Reading a nanobody interface on a multidrug resistance operon repressor

A tryptophan, the only one in its chain, lies on a helical surface of the multidrug resistance operon repressor from Desulfovibrionaceae, with glutamates and histidines further along. This protein is our target, and the binder is a 125-residue nanobody. All structures and binding effects here are predicted by computer rather than measured.

Target sequence: MNNKEETIKYMTGRLIRIINKHLRIEEQPIPISEGVELTSSEVHCLQAIGLNEGTNLKSIASVMGVSKSAVSQMVSKLEKKKLVRKDRALDNNKEFLAFLTDSGWEAFNIHQEFHERHMHNLLGRLDEFSDPQIASASAILAVVETVVDERMSEIFSRLK

Starting nanobody: QVQLQESGGGLVQPGGSLRLSCAASGFTFGKYSMSWVRQAPGEGREWVSYILGGGGITYYADSVKGRFTIARDNVKNTLYLLMDSLKSDDTAVYYCARALRNYWAPKFKLYVTVWGQGTQVTVSS

Computed backbone of the complex, before any changes:
């Protein structure tokens, strides 16, 4: 095994450990206010609604890469927590449009503040690298993502 | 009612300084990111600066970096913009905005949820 191959295998092992640590973080409930916590899925749904305000549930599902049924369940939970409201579409009385309430925007900002602080810290840690070094790392990660996308297509096509 | 009211605008000479204030009411101010946005005559709205709810992390448009400082006082529910080394190009209506951004997006895009009424800043000799 040559030195480059050894380095790539080491890098792959590090990537797996990063993914596992991220998954452990995602398992934790996210406190929003006193007595109100959200799952990671509920937070992602809240964010999708806030960034695409006034769209229907099917469009939100498309953005999130999940079924409309899953979004409907998440929206119902968020609505019970008073973070989301539904209004009927002006041109289609059978379709609901999703909006964040004031409390929903507050929850969005709390979650965003947490991740913005971590992103800010990461950017500071990476500032010592040159633009070409960062671009090279980005290109390598893009190739890795393409390989993963191909594996996902193989697996989930067979499951259909 | 959620309200944002700016003050502190006026006429100033090039090279001068000015401090804008924005009084916030009707929401938990310290939990929200805030922004200053400006609109020059005949132009669209341009974000100027952005600050997280806790106040420790700030962002600036390239056109104002090193000259403007955004700050907040979460006890007084007030947002500030300290403007130094003012130029004629800084002439605009300045809006206080309750806003947020998608931190994962590669391009800065501001989502404004509440607008203030605006305050005029004029930089003229």
């Amino acid at each position: 095994m040559n030195n480059k191959e050894e380095t790539i295998k080491y890098m792959t092992g590090r990537l797996i450990r990063i993914i596992n640590k991220h998954l452990r973080i995602e398992e934790q409930p996210i406190p929003i206010s006193e007595g109100v916590e959200l799952t990671s899925s509920e937070v992602h749904c809240l964010q999708a609604i806030g960034l695409n305000e006034g769209t229907n549930l099917k469009s939100i599902a498309s953005v999130m890469g999940v079924s409309k049924s899953a979004v409907s369940q998440m929206v119902s939970k968020l609505e019970k927590k008073k973070l989301v409201r539904k209004d009927r579409a002006l041109d289609n009385n059978k379709e609901f449009l999703a909006f964040l309430t004031d409390s929903g925007w507050e929850a969005f900002n709390i979650h965003q503040e947490f991740h913005e602080r971590h992103m800010h810290n990461l950017l500071g840690r990476l500032d010592e690298f040159s633009d070409p070094q960062i671009a090279s790392a980005s290109a390598i990660l893009a190739v890795v993502e393409t390989v993963v996308d191909e594996r996902m297509s193989e697996i989930f096509s067979r499951l259909k | 009612q959620v309200q944002l009211q700016e003050s502190g605008g006026g006429l100033v000479q090039p090279g001068g300084s000015l401090r804008l204030s924005c009084a916030a009411s009707g929401f938990t101010f310290g939990k929200y990111s805030m922004s200053w946005v400006r609109q020059a005559p005949g132009e669209g709205r341009e974000w100027v600066s952005y600050i997280l709810g806790g106040g420790g992390i700030t962002y600036y448009a390239d056109s104002v970096k090193g000259r403007f400082t955004i700050a907040r006082d979460n006890v007084k529910n007030t947002l500030y913009l300290l403007m130094d080394s003012l130029k004629s190009d800084d002439t605009a209506v300045y809006y206080c905005a309750r806003a947020l951004r998608n931190y994962w997006a590669p391009k800065f895009k501001l989502y404004v949820t509440v607008w203030g009424q605006g305050t005029q800043v004029t930089v003229s000799s």

Numbering runs sequentially along each chain, not by an antibody scheme. Each trial mutates the binding loops (CDR1 to CDR3) of the reference, the best design so far.

Q: In CDR1, Tyr32 rests against target Trp105, Glu106 and Asn109 and hydrogen-bonds to the target backbone. In CDR2, the Gly54 backbone bonds to target Glu113. Is Tyr32Phe/Gly54Asp predicted to be a poorer binder than the start?

A: No, it is a better predicted binder and becomes the reference. Phe32 keeps the packing without the hydrogen bonds, and Asp54 forms a salt bridge with target Arg117. Binder Lys31 loses its salt bridge, but it and Ser33 gain hydrogen bonds. The new charge pair may help, though neither mutation is tested alone.

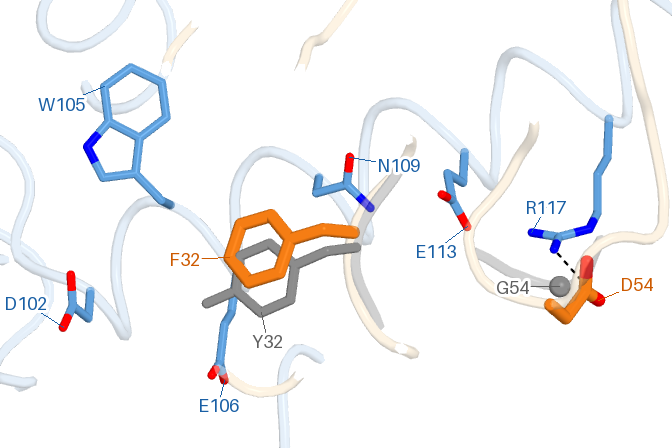
Tyr32Phe/Gly54Asp near target Trp105, Glu106 and Arg117, with old side chains gray, new ones orange and target residues blue. Throughout, dashed lines are the polar contacts of just the one model drawn; only those that persist from model to model count as bonds in the text.

Q: In CDR3, Asn102 grazes target Gln112, while Tyr103 lies against target Gln112, His115 and Glu116 and hydrogen-bonds to the histidine. Does Asn102Tyr/Tyr103Pro reduce predicted binding?

A: No, predicted binding roughly holds, and the reference stays. Tyr102 makes little contact, while Pro103 loses the hydrogen bond but reaches target Met119, perhaps an even trade.

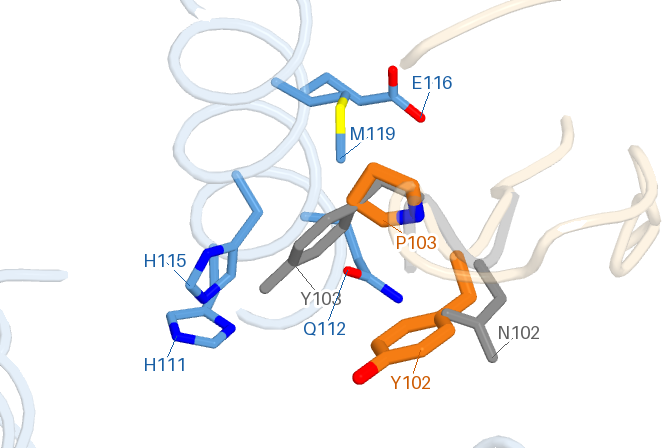
Asn102Tyr/Tyr103Pro with target Gln112, His115, Glu116 and Met119.

Q: Tyr59 in CDR2 leans on target Glu116 and hydrogen-bonds to it. Would ordering Tyr59Asn be expected to give me a better binder?

A: No, a worse one is expected. Asn59 scarcely reaches the glutamate, so it is probably too short to replace the ring and its hydroxyl.

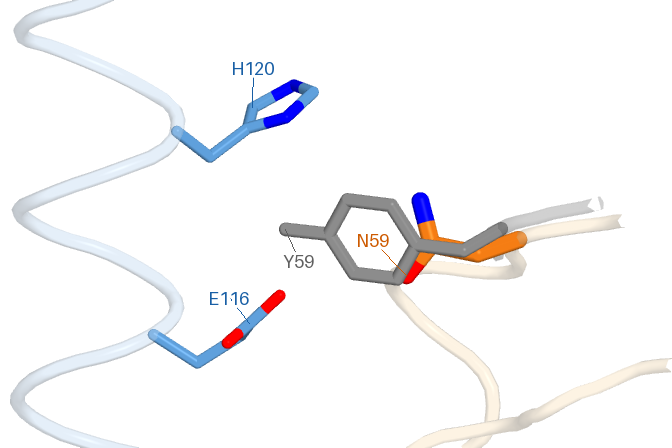
Tyr59Asn with target Glu116 and His120.

Q: Ser33 in CDR1 hydrogen-bonds to target Asn109 and Glu113, and Arg101 in CDR3 forms a salt bridge with target Glu116. In the model, does Ser33Tyr/Arg101Leu tighten or loosen the complex?

A: It loosens the modelled complex greatly. The binder cannot be placed reliably, leaving no contacts to read. Added bulk at 33 and lost charge at 101 are both plausible causes.

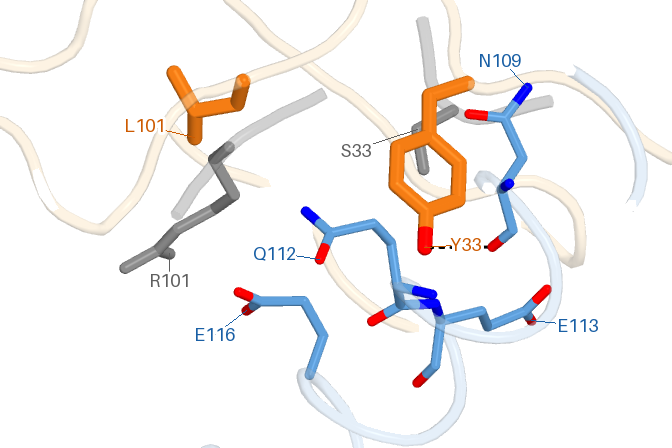
Ser33Tyr/Arg101Leu with target Asn109, Glu113 and Glu116.

Q: The backbone of Gly53 in CDR2 bonds to target Glu113, and Leu100 in CDR3 nestles against target Trp105 and Phe108. How would you characterise the predicted effect of Gly53Arg/Leu100Lys?

A: Unfavourable: predicted binding suffers badly, and no trustworthy arrangement emerges. Lysine may suit the aromatic patch poorly, or arginine may crowd position 53.

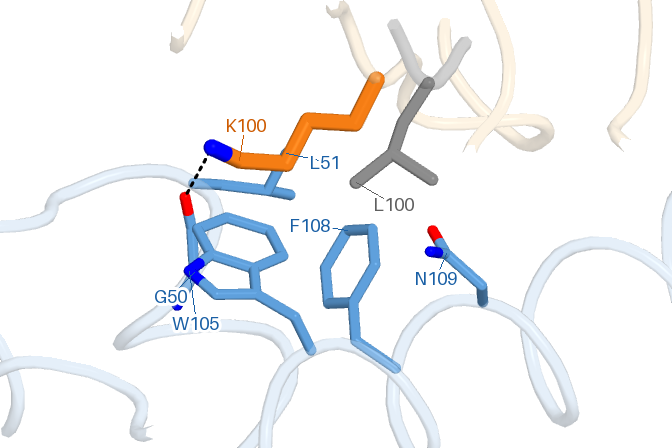
Leu100Lys with target Leu51, Trp105 and Phe108.

Q: Binder Ser33 uses both backbone and hydroxyl to bond with target Asn109 and Glu113. Could Ser33Tyr alone give a tighter predicted hold?

A: No, a far looser one is predicted, again with no dependable placement. This mutation is damaging even with binder Arg101 intact, probably because a ring cannot fit where serine sits.

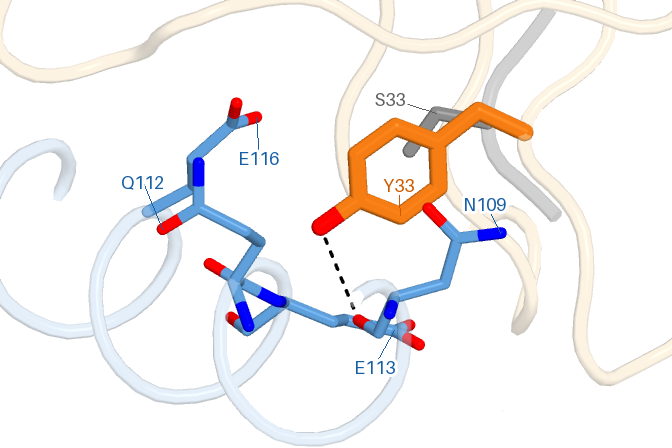
Ser33Tyr with target Asn109, Gln112 and Glu113.

Q: Binder Gly53 meets target Glu113 through its backbone only. Is Gly53Ser predicted to be a poorer binder than the reference?

A: No, it is predicted to bind better and is carried forward. Ser53 keeps the backbone bond and adds one from its hydroxyl to the same glutamate, although binder Ser33 loses its side-chain bond there. A small hydrogen-bond donor seems well matched to this carboxylate.

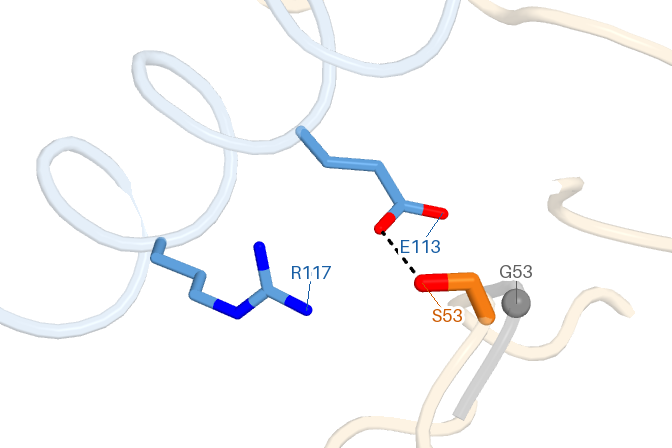
Gly53Ser with target Glu113 and Arg117.

Q: Leu52 in CDR2 lies across target Glu113, Glu116 and Arg117, and binder Arg101 pairs with that same Glu116. Does Leu52Asn/Arg101Lys reduce computed binding?

A: Yes, computed binding falls sharply. Asn52 only brushes those residues, and Lys101 makes no salt bridge despite its charge. Binder Tyr50 replaces Tyr59 in bonding to target Glu116. Lost packing and lost charge pairing may both contribute.

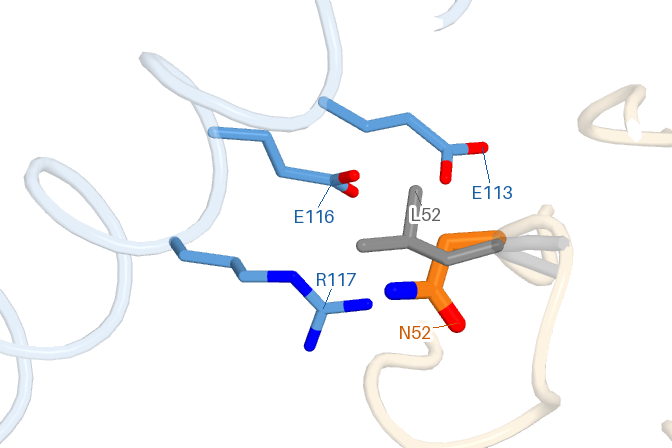
Leu52Asn with target Glu113, Glu116 and Arg117.

Q: In CDR3, Tyr103 hydrogen-bonds to target His115, while Trp104 has no consistent partner. Would ordering Tyr103Pro/Trp104Tyr be expected to give me a better binder?

A: Yes, a better one is expected, and it becomes the reference. Pro103 sits against target His115, Glu116 and Met119. Tyr104 takes over the histidine bond and also touches the methionine. The earlier proline variant lacked that bond and brought no gain, so these two mutations may work together.

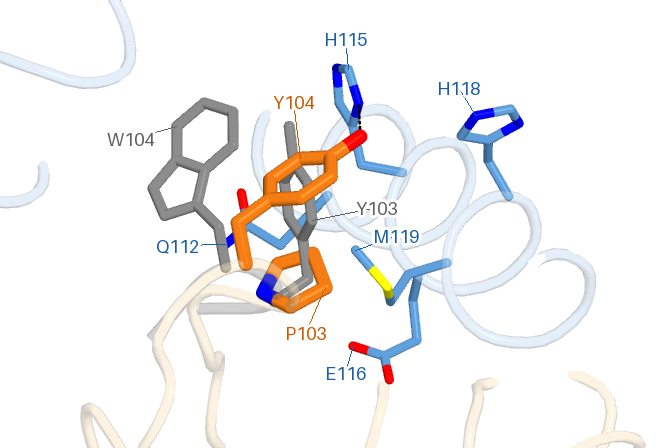
Tyr103Pro/Trp104Tyr with target His115, Glu116 and Met119.

Q: Binder Phe32 rests on target Trp105, Glu106 and Asn109, and binder Tyr59 bonds to target Glu116. In the model, does Phe32Tyr/Tyr59Lys tighten or loosen the complex?

A: It loosens the modelled complex. Tyr32 keeps the same partners, but Lys59 leaves the glutamate and bonds to target His120. As with Tyr59Asn, losing the glutamate contact is the likely cost.

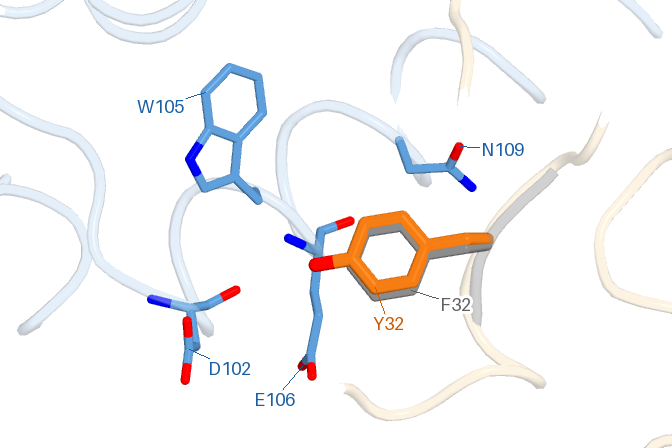
Phe32Tyr with target Trp105, Glu106 and Asn109.

Q: Binder Leu52 covers target Glu113, Glu116 and Arg117, and binder Pro103 meets target His115, Glu116 and Met119. How would you characterise the predicted effect of Leu52Asn/Pro103Asn?

A: Unfavourable: predicted binding suffers greatly. Asn52 again makes scant contact, and binder Tyr59 again loses its hydrogen bond. Asn103 bonds to the backbone of target Gln112 but leaves His115 and Met119. Small polar groups appear to be poor substitutes for this packing.

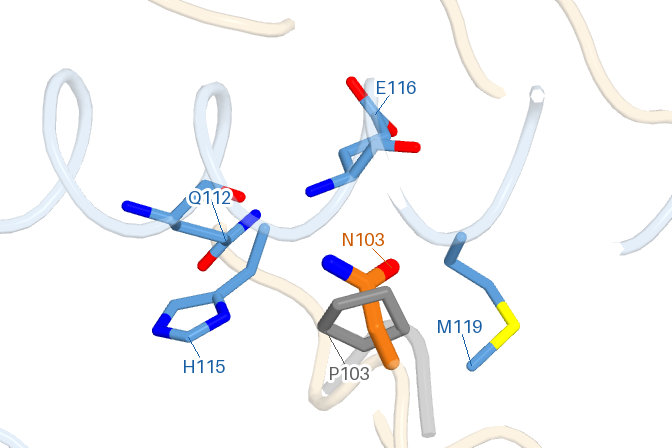
Pro103Asn with target Gln112, His115 and Met119.

Q: Binder Leu52 touches target Glu113, Glu116 and Arg117, whereas binder Asn102 has no stable contact. Could Leu52Tyr/Asn102Tyr give a tighter predicted hold?

A: No, the predicted hold is much looser. Tyr52 keeps the packing and bonds to target Glu116, and Tyr102 reaches target Leu51. However, binder Tyr59 loses its bond to that glutamate, and binder Tyr111 leaves that leucine. The new rings may displace useful neighbours, though the contacts hardly explain so large a drop.

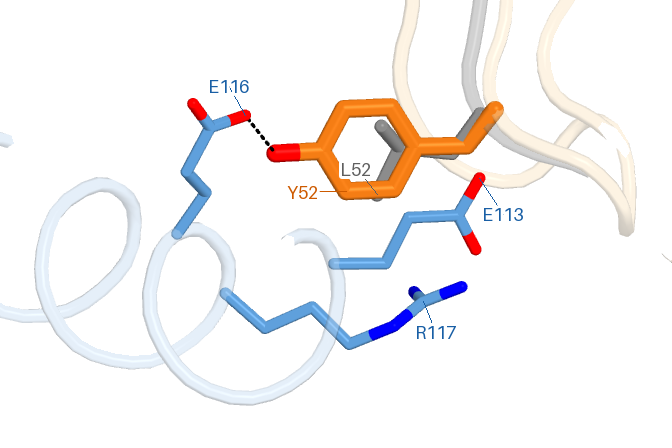
Leu52Tyr with target Glu113, Glu116 and Arg117.

Q: Binder Ser33 and Ser53 hydrogen-bond to target Asn109 and Glu113, respectively. Is Ser33His/Ser53Asn predicted to be a poorer binder than the reference?

A: Yes, far poorer in the prediction. Both new residues make hydrogen bonds, but the backbone bond at 53 disappears, binder Leu52 loses packing, and binder Asp54 sits near the like-charged target Glu113. Larger side chains probably shift the loops out of place.

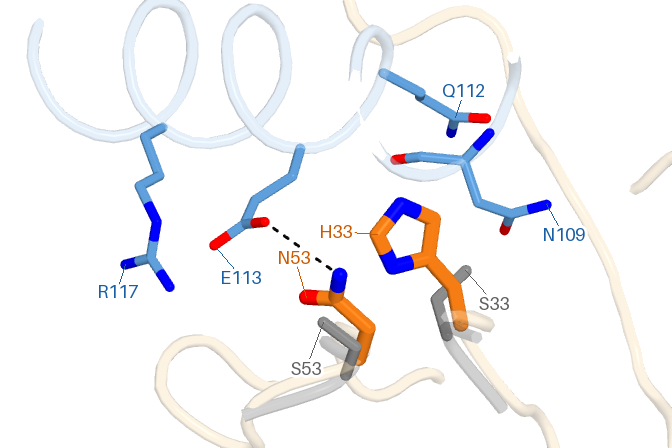
Ser33His/Ser53Asn with target Asn109, Gln112 and Glu113.

Q: Binder Phe32 lies against target Trp105, Glu106 and Asn109, and binder Ser53 bonds to target Glu113. Does Phe32Tyr/Ser53Ile reduce predicted binding?

A: Yes, predicted binding drops steeply. Tyr32 gains a bond to the backbone of target Asp102, but Ile53 puts hydrocarbon against the glutamate in place of a hydroxyl. Binder Ser33 and Leu52 also lose contacts. The branched isoleucine is the likelier culprit, although it is not tested alone.

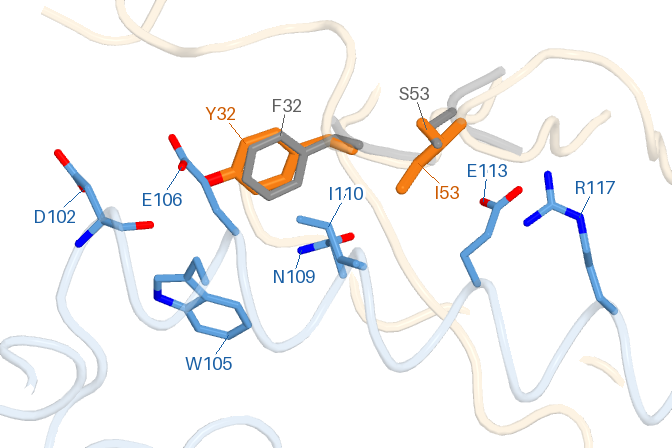
Phe32Tyr/Ser53Ile with target Asp102, Asn109 and Glu113.

Q: Binder Phe32 covers target Trp105, Glu106 and Asn109, and binder Arg101 forms its salt bridge with target Glu116. Would ordering Phe32Thr/Arg101Asn be expected to give me a better binder?

A: No, a worse one is expected. Thr32 only skims the target, and Asn101 offers the glutamate a neutral hydrogen bond. Either the missing ring or the missing charge could be responsible.

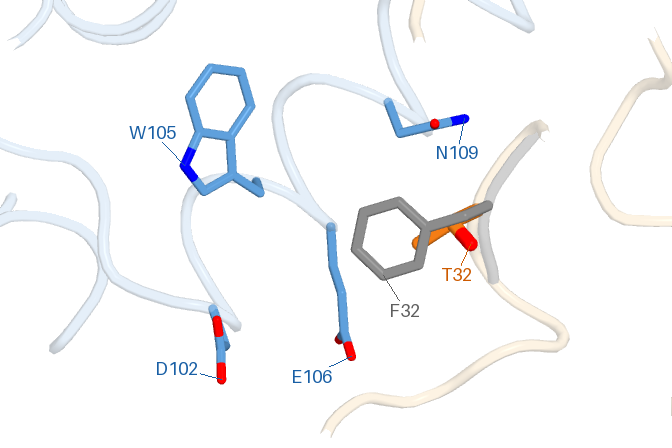
Phe32Thr with target Trp105, Glu106 and Asn109.

The best design in the series carries Tyr32Phe/Gly53Ser/Gly54Asp/Tyr103Pro/Trp104Tyr. It is predicted to bind far better than the start, with moderate confidence in the modelled interface.

Final nanobody: QVQLQESGGGLVQPGGSLRLSCAASGFTFGKFSMSWVRQAPGEGREWVSYILSDGGITYYADSVKGRFTIARDNVKNTLYLLMDSLKSDDTAVYYCARALRNPYAPKFKLYVTVWGQGTQVTVSS

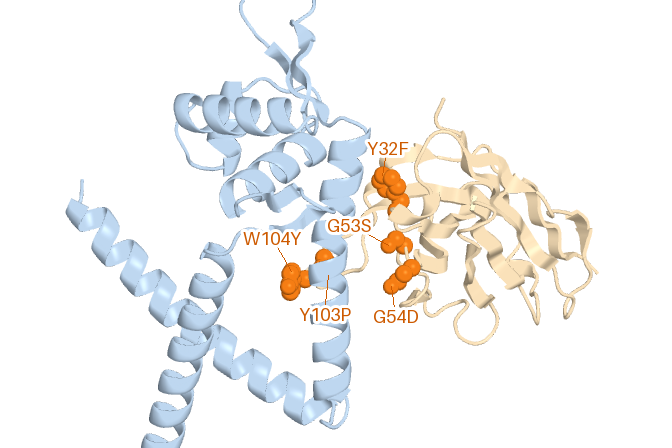
The final complex, with the target pale blue, the binder pale orange and side chains that differ from the start as orange spheres.

The predictions favour nonpolar packing around target Trp105, supplied by binder Phe32 and Leu100. Beside target Asn109 and Glu113 they favour small hydrogen-bonding serines at binder positions 33 and 53, with Asp54 facing target Arg117. Target Glu116 is best served by binder Leu52 for packing, Tyr59 for a long-reaching hydrogen bond and Arg101 for a salt bridge. Binder Pro103 and Tyr104 together cover target His115 and Met119.

The predictions argue against bulk at binder positions 33 and 53 and against replacing Tyr59. Variants that alter Leu52, Leu100 or Arg101, or remove the ring at 32, also fare poorly, though that evidence, like the case against bulk at 53, comes from paired mutations. Above all, the models favour new contacts that leave the packing and bonds around target Glu116 intact.